The starting design is a 67-residue minibinder aimed at the Na+-translocating membrane potential-generating system MpsC domain-containing protein from Paenibacillus oryzisoli; the sequence used may be one domain of it. The binder is largely helical, and the positions examined here lie mostly on its first and third helices. The model does not settle on where this design sits against the target, so no contact can be assigned to any of its residues. All structures and outcomes here are computed, not measured: each ranking rests on a structure prediction model's own estimate of the interface, and no assay has tested it.

Target sequence: MKREVGFNEILRKIRKDLFGKGPERIHTKFVDNMAVSILYGNMTHSEKFMSQHENGRQMIDEARTKWIRTICLGDDYKPILERYMTNKLVHTFLDFKIEEDMAVSVLVFENKIDLD

Starting binder sequence: MSEEKKREFFRALMEEVGEEYEPEFREFYADRKAAGDEGSYEEILEQFVREKLFGEKPFLYDFYKNN

Folding the sequences together gives this model.
Amino acid sequence: MKREVGFNEILRKIRKDLFGKGPERIHTKFVDNMAVSILYGNMTHSEKFMSQHENGRQMIDEARTKWIRTICLGDDYKPILERYMTNKLVHTFLDFKIEEDMAVSVLVFENKIDLD
Amino acid sequence: MSEEKKREFFRALMEEVGEEYEPEFREFYADRKAAGDEGSYEEILEQFVREKLFGEKPFLYDFYKNN
Repeated sequence: MKREVGFNEILRKIRKDLFGKGPERIHTKFVDNMAVSILYGNMTHSEKFMSQHENGRQMIDEARTKWIRTICLGDDYKPILERYMTNKLVHTFLDFKIEEDMAVSVLVFENKIDLD
Repeated sequence: MSEEKKREFFRALMEEVGEEYEPEFREFYADRKAAGDEGSYEEILEQFVREKLFGEKPFLYDFYKNN
């Protein structure tokens, strides 16, 4: 089994736990010590409603970029990722494009990720 | 946010429960009925939204209250 498959399932579980819904599709590539992922179909019904309002769009952006990074990749989920990857997670970068319902993440690990 | 828009938002939250939280809500509902809650299905569903969705995703509550 490709390491990407298990990695994607951990990402899916994290997002389902936090937002109630996991993404519909995930594509991940490992590049040296980085896991680069694009995730589609993330938004819930409540988020789709909120996106019709400027303040709501700002709140979604904060939740899908900053809040998830602070809470999700802390003590609760970081060890799960690190154990699966046998590699320490050093940095996280996230962004979200509401119009495309598309998230992007770059998870930077301490060492080169073995096998693509 | 007008009262009509708040009702629309709350309706979207209830739909989200049915699609994403159905097993959790069924358990919540059963627990409430076992404890003697006489509320209707919709009343208990509303309480689930307030306790679980707003509790677990504070930005939803902030949006509901401040917009």

The first candidate carries E20Y + L60F + N67Y, placing aromatic rings on helix 1, on helix 3 and in the C-terminal loop. It ranks worse than the parent sequence, which stays in place. Neither version has a trustworthy pose, so the contacts cannot say why. What can be said is that three added rings, one of them replacing an acid, do not give the model a defined interface.

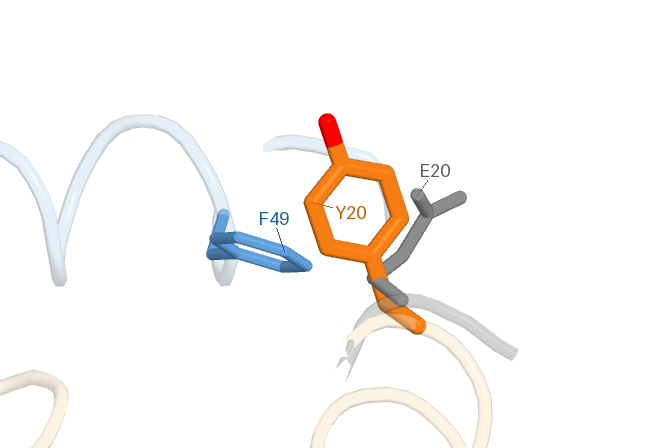
E20Y on the binder, with the old side chain in gray, the new one in orange and target residue F49 in blue; the old binder is laid onto the new pose. Only one of the repeated predictions is pictured each time, with dashes for its possible hydrogen bonds; the text goes by what most predictions agree on, which may be fewer bonds.

The next candidate combines E20D on helix 1 with F59Y on helix 3. It is predicted to bind far better and becomes the parent sequence. A defined pose now appears. Binder Y59 lies among target F19, M50, M59, A63 and W67 and hydrogen-bonds to target E47, while binder D20 rests against target G20 and K21. Tyrosine plausibly suits this spot because its ring can sit among nonpolar side chains while its hydroxyl meets a polar one. The two mutations arrive together, so their shares cannot be separated.

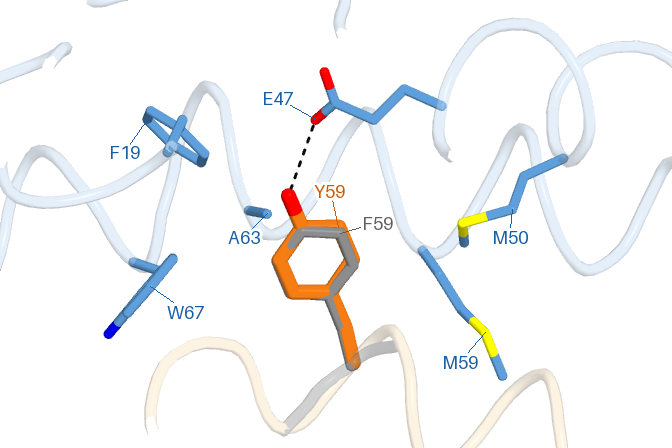
F59Y on the binder, with target residues F19, E47, M50, M59, A63 and W67.

F9L + L13I + D20N follows, all on helix 1. Predicted binding is reduced, and the parent sequence is kept. In the parent, F9 touches target S46, F49 and M50; leucine keeps only F49. I13 has a weaker hold on S46 than L13 had, and N20 stays against G20 but loses K21. New contacts from A12 to H45, K57 to T44 and L60 to S46 do not make up the difference. Part of the loss may come from D20N, which removes a negative charge beside a lysine.

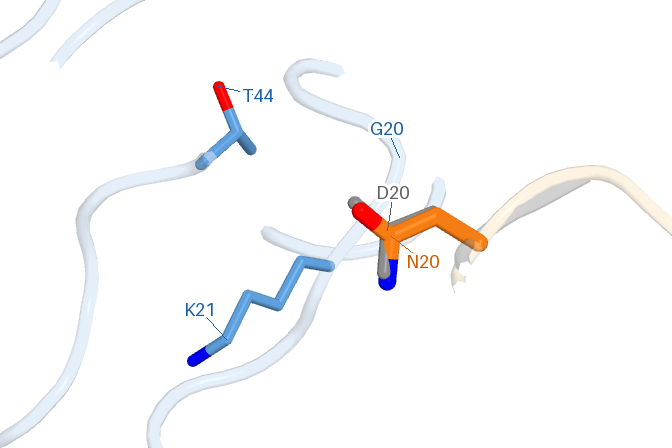
D20N on the binder, with target residues G20, K21 and T44.

The candidate A12L + E16S + L60R changes two helix 1 positions and one on helix 3. It is predicted to bind far worse, and the defined pose disappears. The parent's E16 is well engaged: it hydrogen-bonds to target T44 and S46, including the backbone of S46. A12 and L60 make only slight contacts, A12 with H45, S46 and F49, and L60 with S46 and M50. Serine is shorter and uncharged, so losing the E16 contacts is a likely contributor, though the larger A12L and the charged L60R may matter as well.

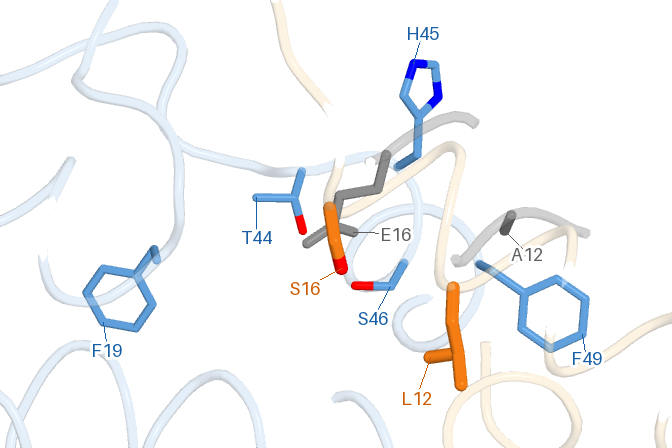
E16S and A12L on the binder, laid onto the earlier design's pose, with target residues F19, T44, H45, S46 and F49.

K5I + N66Q pairs a position near the start of helix 1 with one in the C-terminal loop. The pair is predicted to be helpful and is carried forward. K5 only grazes target F49, whereas I5 sits against both F49 and H53. N66 has no lasting contact; Q66 hydrogen-bonds to target N55. Nearby, D62 now meets M59 and F63 meets N55. A nonpolar side chain probably suits the ring of F49 better than a charged lysine does, but the gain belongs to the pair.

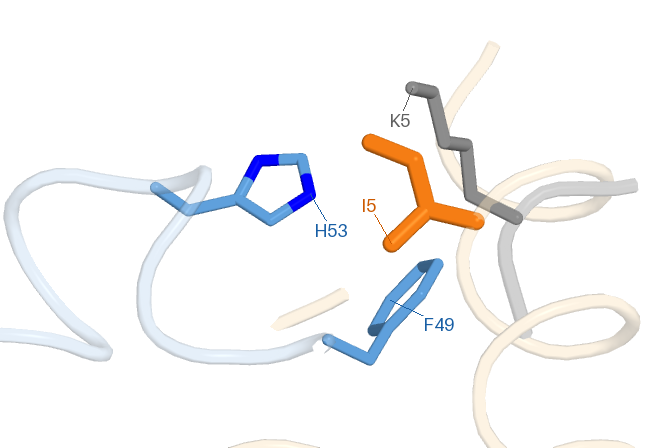
K5I on the binder, with target residues F49 and H53.

F9A + L60K comes next, on helices 1 and 3. This candidate ranks far worse, and the parent sequence stands. F9 fills space against target S46, F49 and M50, and L60 lightly touches S46 and M50. With both changed, the model no longer commits to a pose. Alanine offers far less nonpolar surface than phenylalanine, and lysine brings a charge to a place that held a leucine; either could be responsible.

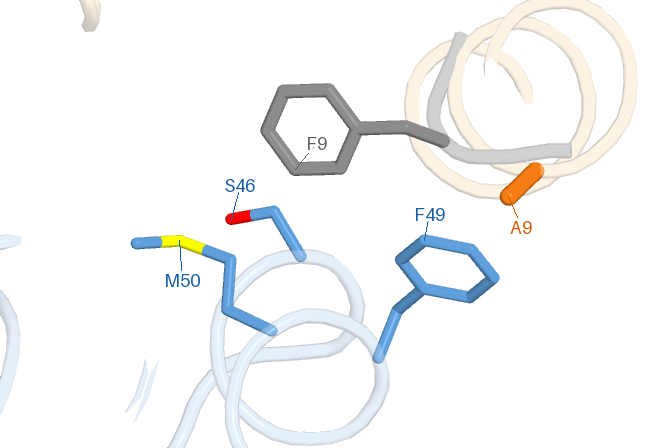
F9A on the binder, laid onto the earlier design's pose, with target residues S46, F49 and M50.

In F10M + E15K + E19D, all three mutations fall on helix 1. Predicted binding is improved, and this candidate becomes the parent sequence. The contacts hardly move. Position 10 has no lasting contact before or after, K15 stays against target H45 as E15 did, and D19 keeps both the hydrogen bond and the packing to H45 that E19 had. The one addition is E16 against H45. So small a change does not explain the gain, and none of the three can be singled out.

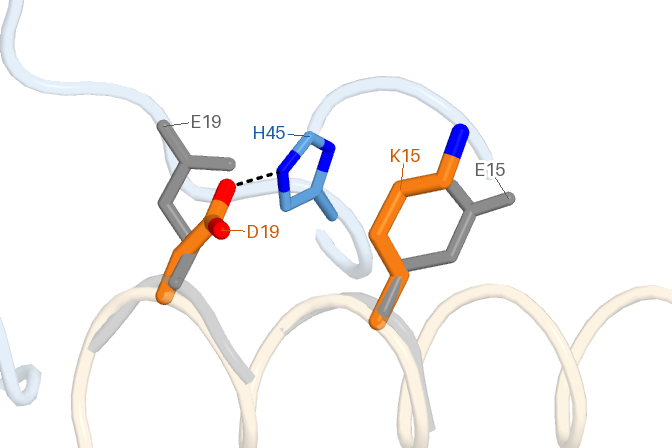
E19D and E15K on the binder, with target residue H45.

I5L + Y59R changes one residue on helix 1 and one on helix 3. It is predicted to bind far worse, with no dependable pose, and is set aside. I5 had been touching target F49 and H53, and Y59 had been surrounded by F19, E47, M50, M59, A63 and W67 while hydrogen-bonding to E47. Arginine could in principle attract E47, but it gives up the aromatic ring and brings a positive charge among mostly nonpolar neighbors, which is the likelier source of the loss.

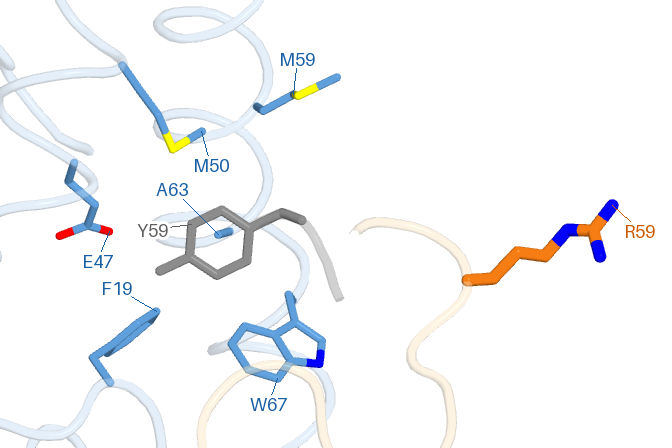
Y59R on the binder, laid onto the earlier design's pose, with target residues F19, E47, M50, M59, A63 and W67.

F9L + K57R + F63L spans helix 1, the loop before helix 3, and helix 3 itself. The combination is predicted to be strongly harmful, and the parent sequence remains. K57 hydrogen-bonds to the backbone of target F19, and F63 reaches F49, M50, H53, N55, G56 and M59. No reliable contacts survive. Two aromatic rings are lost at once, which may well be the main cost, since K57R at least keeps its positive charge.

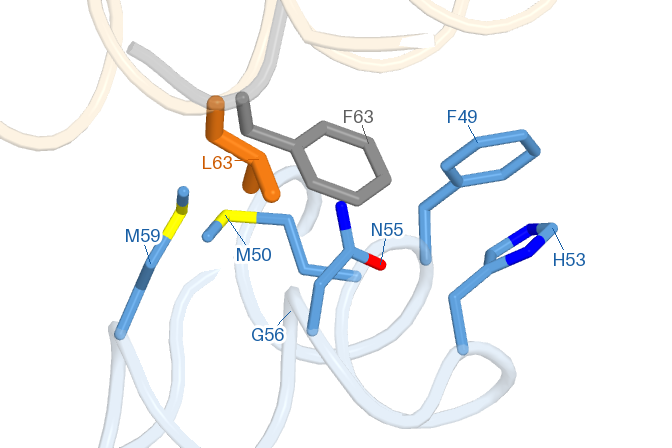
F63L on the binder, laid onto the earlier design's pose, with target residues F49, M50, H53, N55, G56 and M59.

Y29L + D62E touches helix 1 and helix 3. Predicted binding is essentially unchanged, so the parent sequence is retained. Position 29 has no lasting contact with the target in either version, and E62 stays against target M59 just as D62 did. Since the acid at 62 keeps its charge and its neighbor, a flat result fits the contacts.

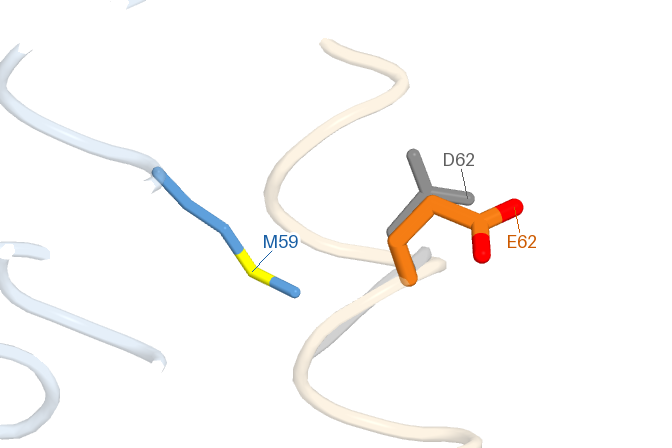
D62E on the binder, with target residue M59.

F9L + F63W keeps an aromatic residue at position 63 but not at position 9. Even so, it ranks far worse, and the parent sequence is unchanged. W63 holds every target contact F63 had and adds a hydrogen bond to N55. The losses lie elsewhere: L9 no longer reaches M50, and Y59 gives up its packing on E47, M50 and M59. The larger tryptophan may disturb its neighbors on helix 3, but F9L is present too.

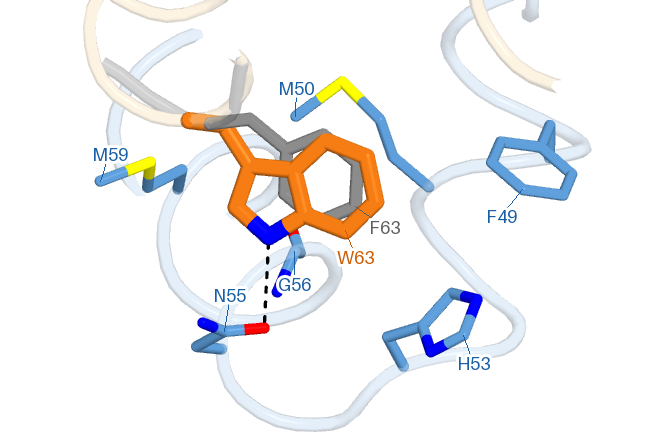
F63W on the binder, with target residues F49, M50, H53, N55, G56 and M59.

I5L + L13I swaps nonpolar side chains at two helix 1 positions. The candidate is predicted to be harmless, ranking level with the parent sequence, which is kept. L5 holds target H53 but not F49, and I13 only lightly meets S46. In exchange, binder Y21 hydrogen-bonds to the backbone of target F19 and G20, and L60 settles against S46. These gains may offset the losses; both mutations also preserve nonpolar character.

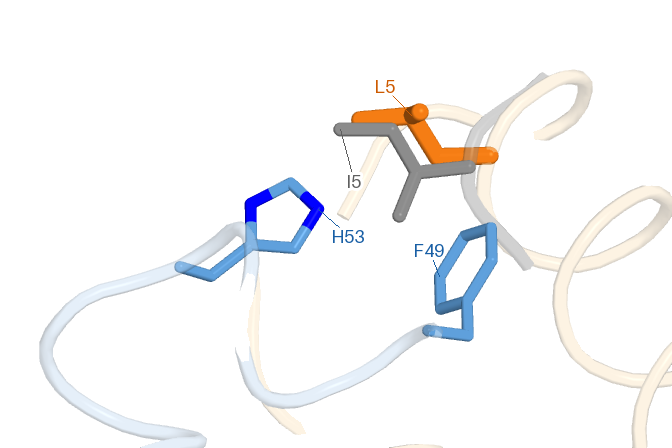
I5L on the binder, with target residues F49 and H53.

K15M + D20H alters two charged residues of helix 1. Predicted binding is greatly reduced, so neither mutation is kept. M15 still meets target H45, and H20 still meets G20 and K21. A12 gains H45 while D19 loses its packing there. These shifts look too small for so large a drop. Removing the negative charge beside K21 is one plausible factor, but the contacts do not settle it.

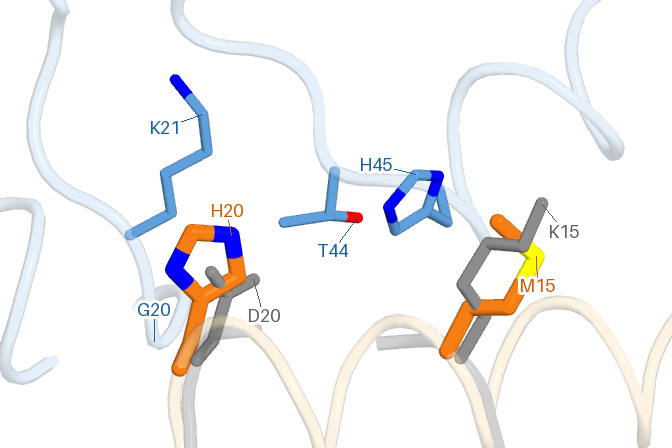
D20H and K15M on the binder, with target residues G20, K21, T44 and H45.

F9L + L60F trades an aromatic for a leucine on helix 1 and the reverse on helix 3. This candidate is predicted to bind far worse, and its pose is lost. The parent's F9 contacts with target S46, F49 and M50 go with it, as do L60's light touches on S46 and M50. An added ring at 60 evidently does not stand in for the one removed at 9.

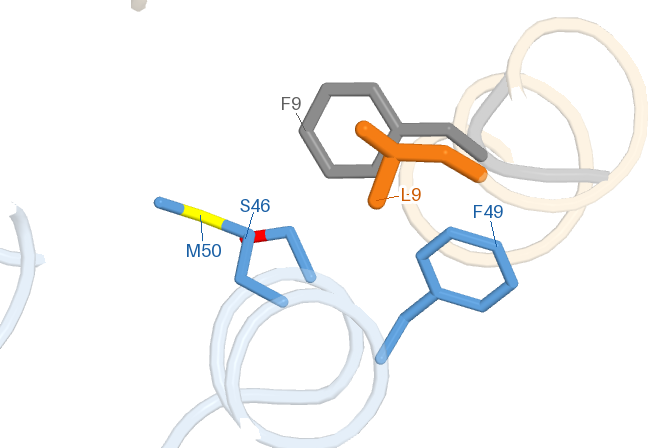
F9L on the binder, laid onto the earlier design's pose, with target residues S46, F49 and M50.

Y21F + L60V makes two modest changes, on helix 1 and helix 3. It nonetheless ranks far worse, without a defined pose, and the parent sequence holds. Y21 rests against target G20, and L60 has only slight contact with S46 and M50. Phenylalanine lacks tyrosine's hydroxyl and valine is smaller than leucine, yet the parent's contacts do not show why either should cost so much.

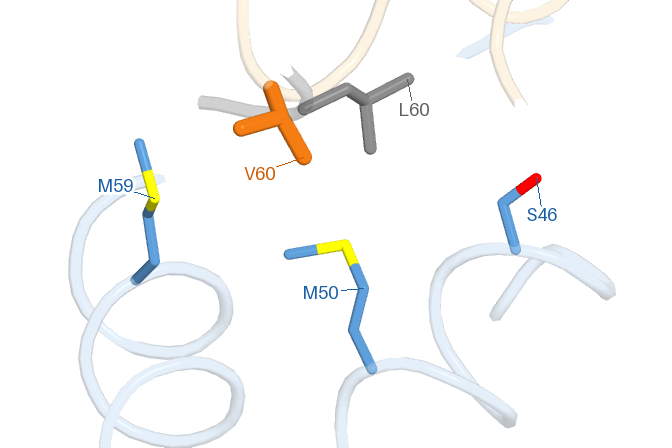
L60V on the binder, with target residues S46, M50 and M59.

F9L + D62A pairs helix 1 with helix 3. Predicted binding is again far lower, and the parent sequence stays. L9 keeps target S46 and F49 but not M50, and A62 still touches M59. A12 gains H45 and P58 gains W67, while Y59 loses M59 and F63 loses F49. The smaller nonpolar surface of L9 may contribute, as may the lost charge at 62.

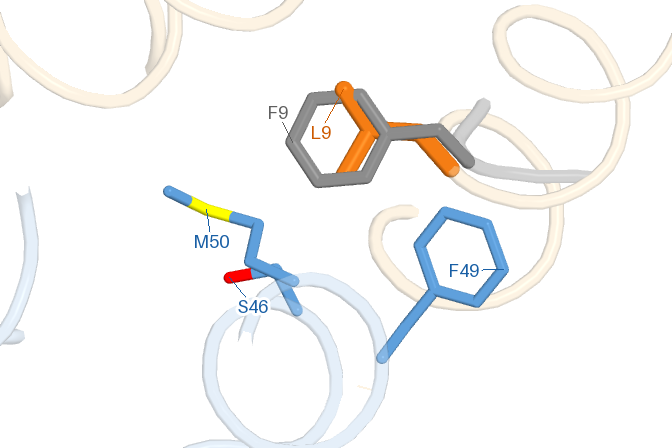
F9L on the binder, with target residues S46, F49 and M50.

The best design therefore carries K5I, F10M, E15K, E19D, E20D, F59Y and N66Q, and it is predicted to bind far better than the starting design.

Final binder sequence: MSEEIKREFMRALMKEVGDDYEPEFREFYADRKAAGDEGSYEEILEQFVREKLFGEKPYLYDFYKQN

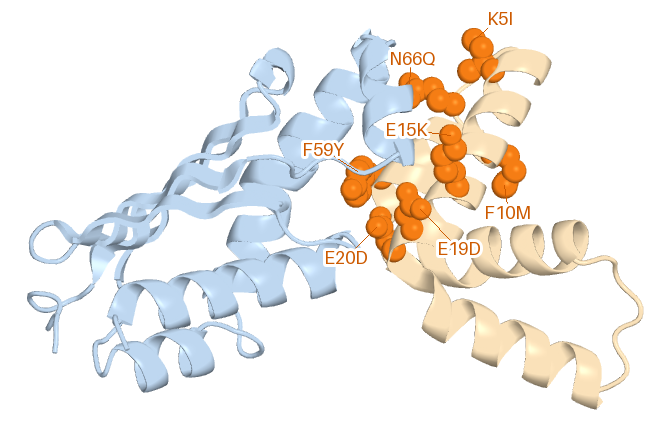
The whole final complex, with the target in pale blue, the binder in pale orange, and the side chains that differ from the start as orange spheres.

For this target, the predictions favor a binder that presses aromatic side chains from two helices onto a largely nonpolar patch and ties down its polar edge. On helix 3, position 59 favors tyrosine, set among F19, M50, M59, A63 and W67 with a hydrogen bond to E47. Arginine there accompanies a collapse, and its partner I5L is harmless in another pairing, which points toward Y59R. Phenylalanine is favored at 63, near F49 through M59, although leucine and tryptophan were each tried only alongside F9L. On helix 1, phenylalanine is favored at 9, against S46, F49 and M50; every candidate with leucine or alanine there ranks worse, always with other mutations present. Position 5 appears to want a nonpolar side chain near F49 and H53, with isoleucine and leucine both tolerated.

The polar edge calls for acids: E16 toward T44 and S46, D19 toward H45, and D20 beside G20 and K21. Tyrosine, asparagine and histidine at 20 all appear in candidates that rank worse, again in company. K57 reaches the backbone of F19, and Q66 reaches N55. Position 62 accepts either acid. Leucine 60 touches little, yet every candidate that replaces it ranks worse, so the predictions favor leaving it alone, for reasons the contacts do not reveal. Above all, they advise against shrinking the aromatic residues at the center or placing a positive charge among them.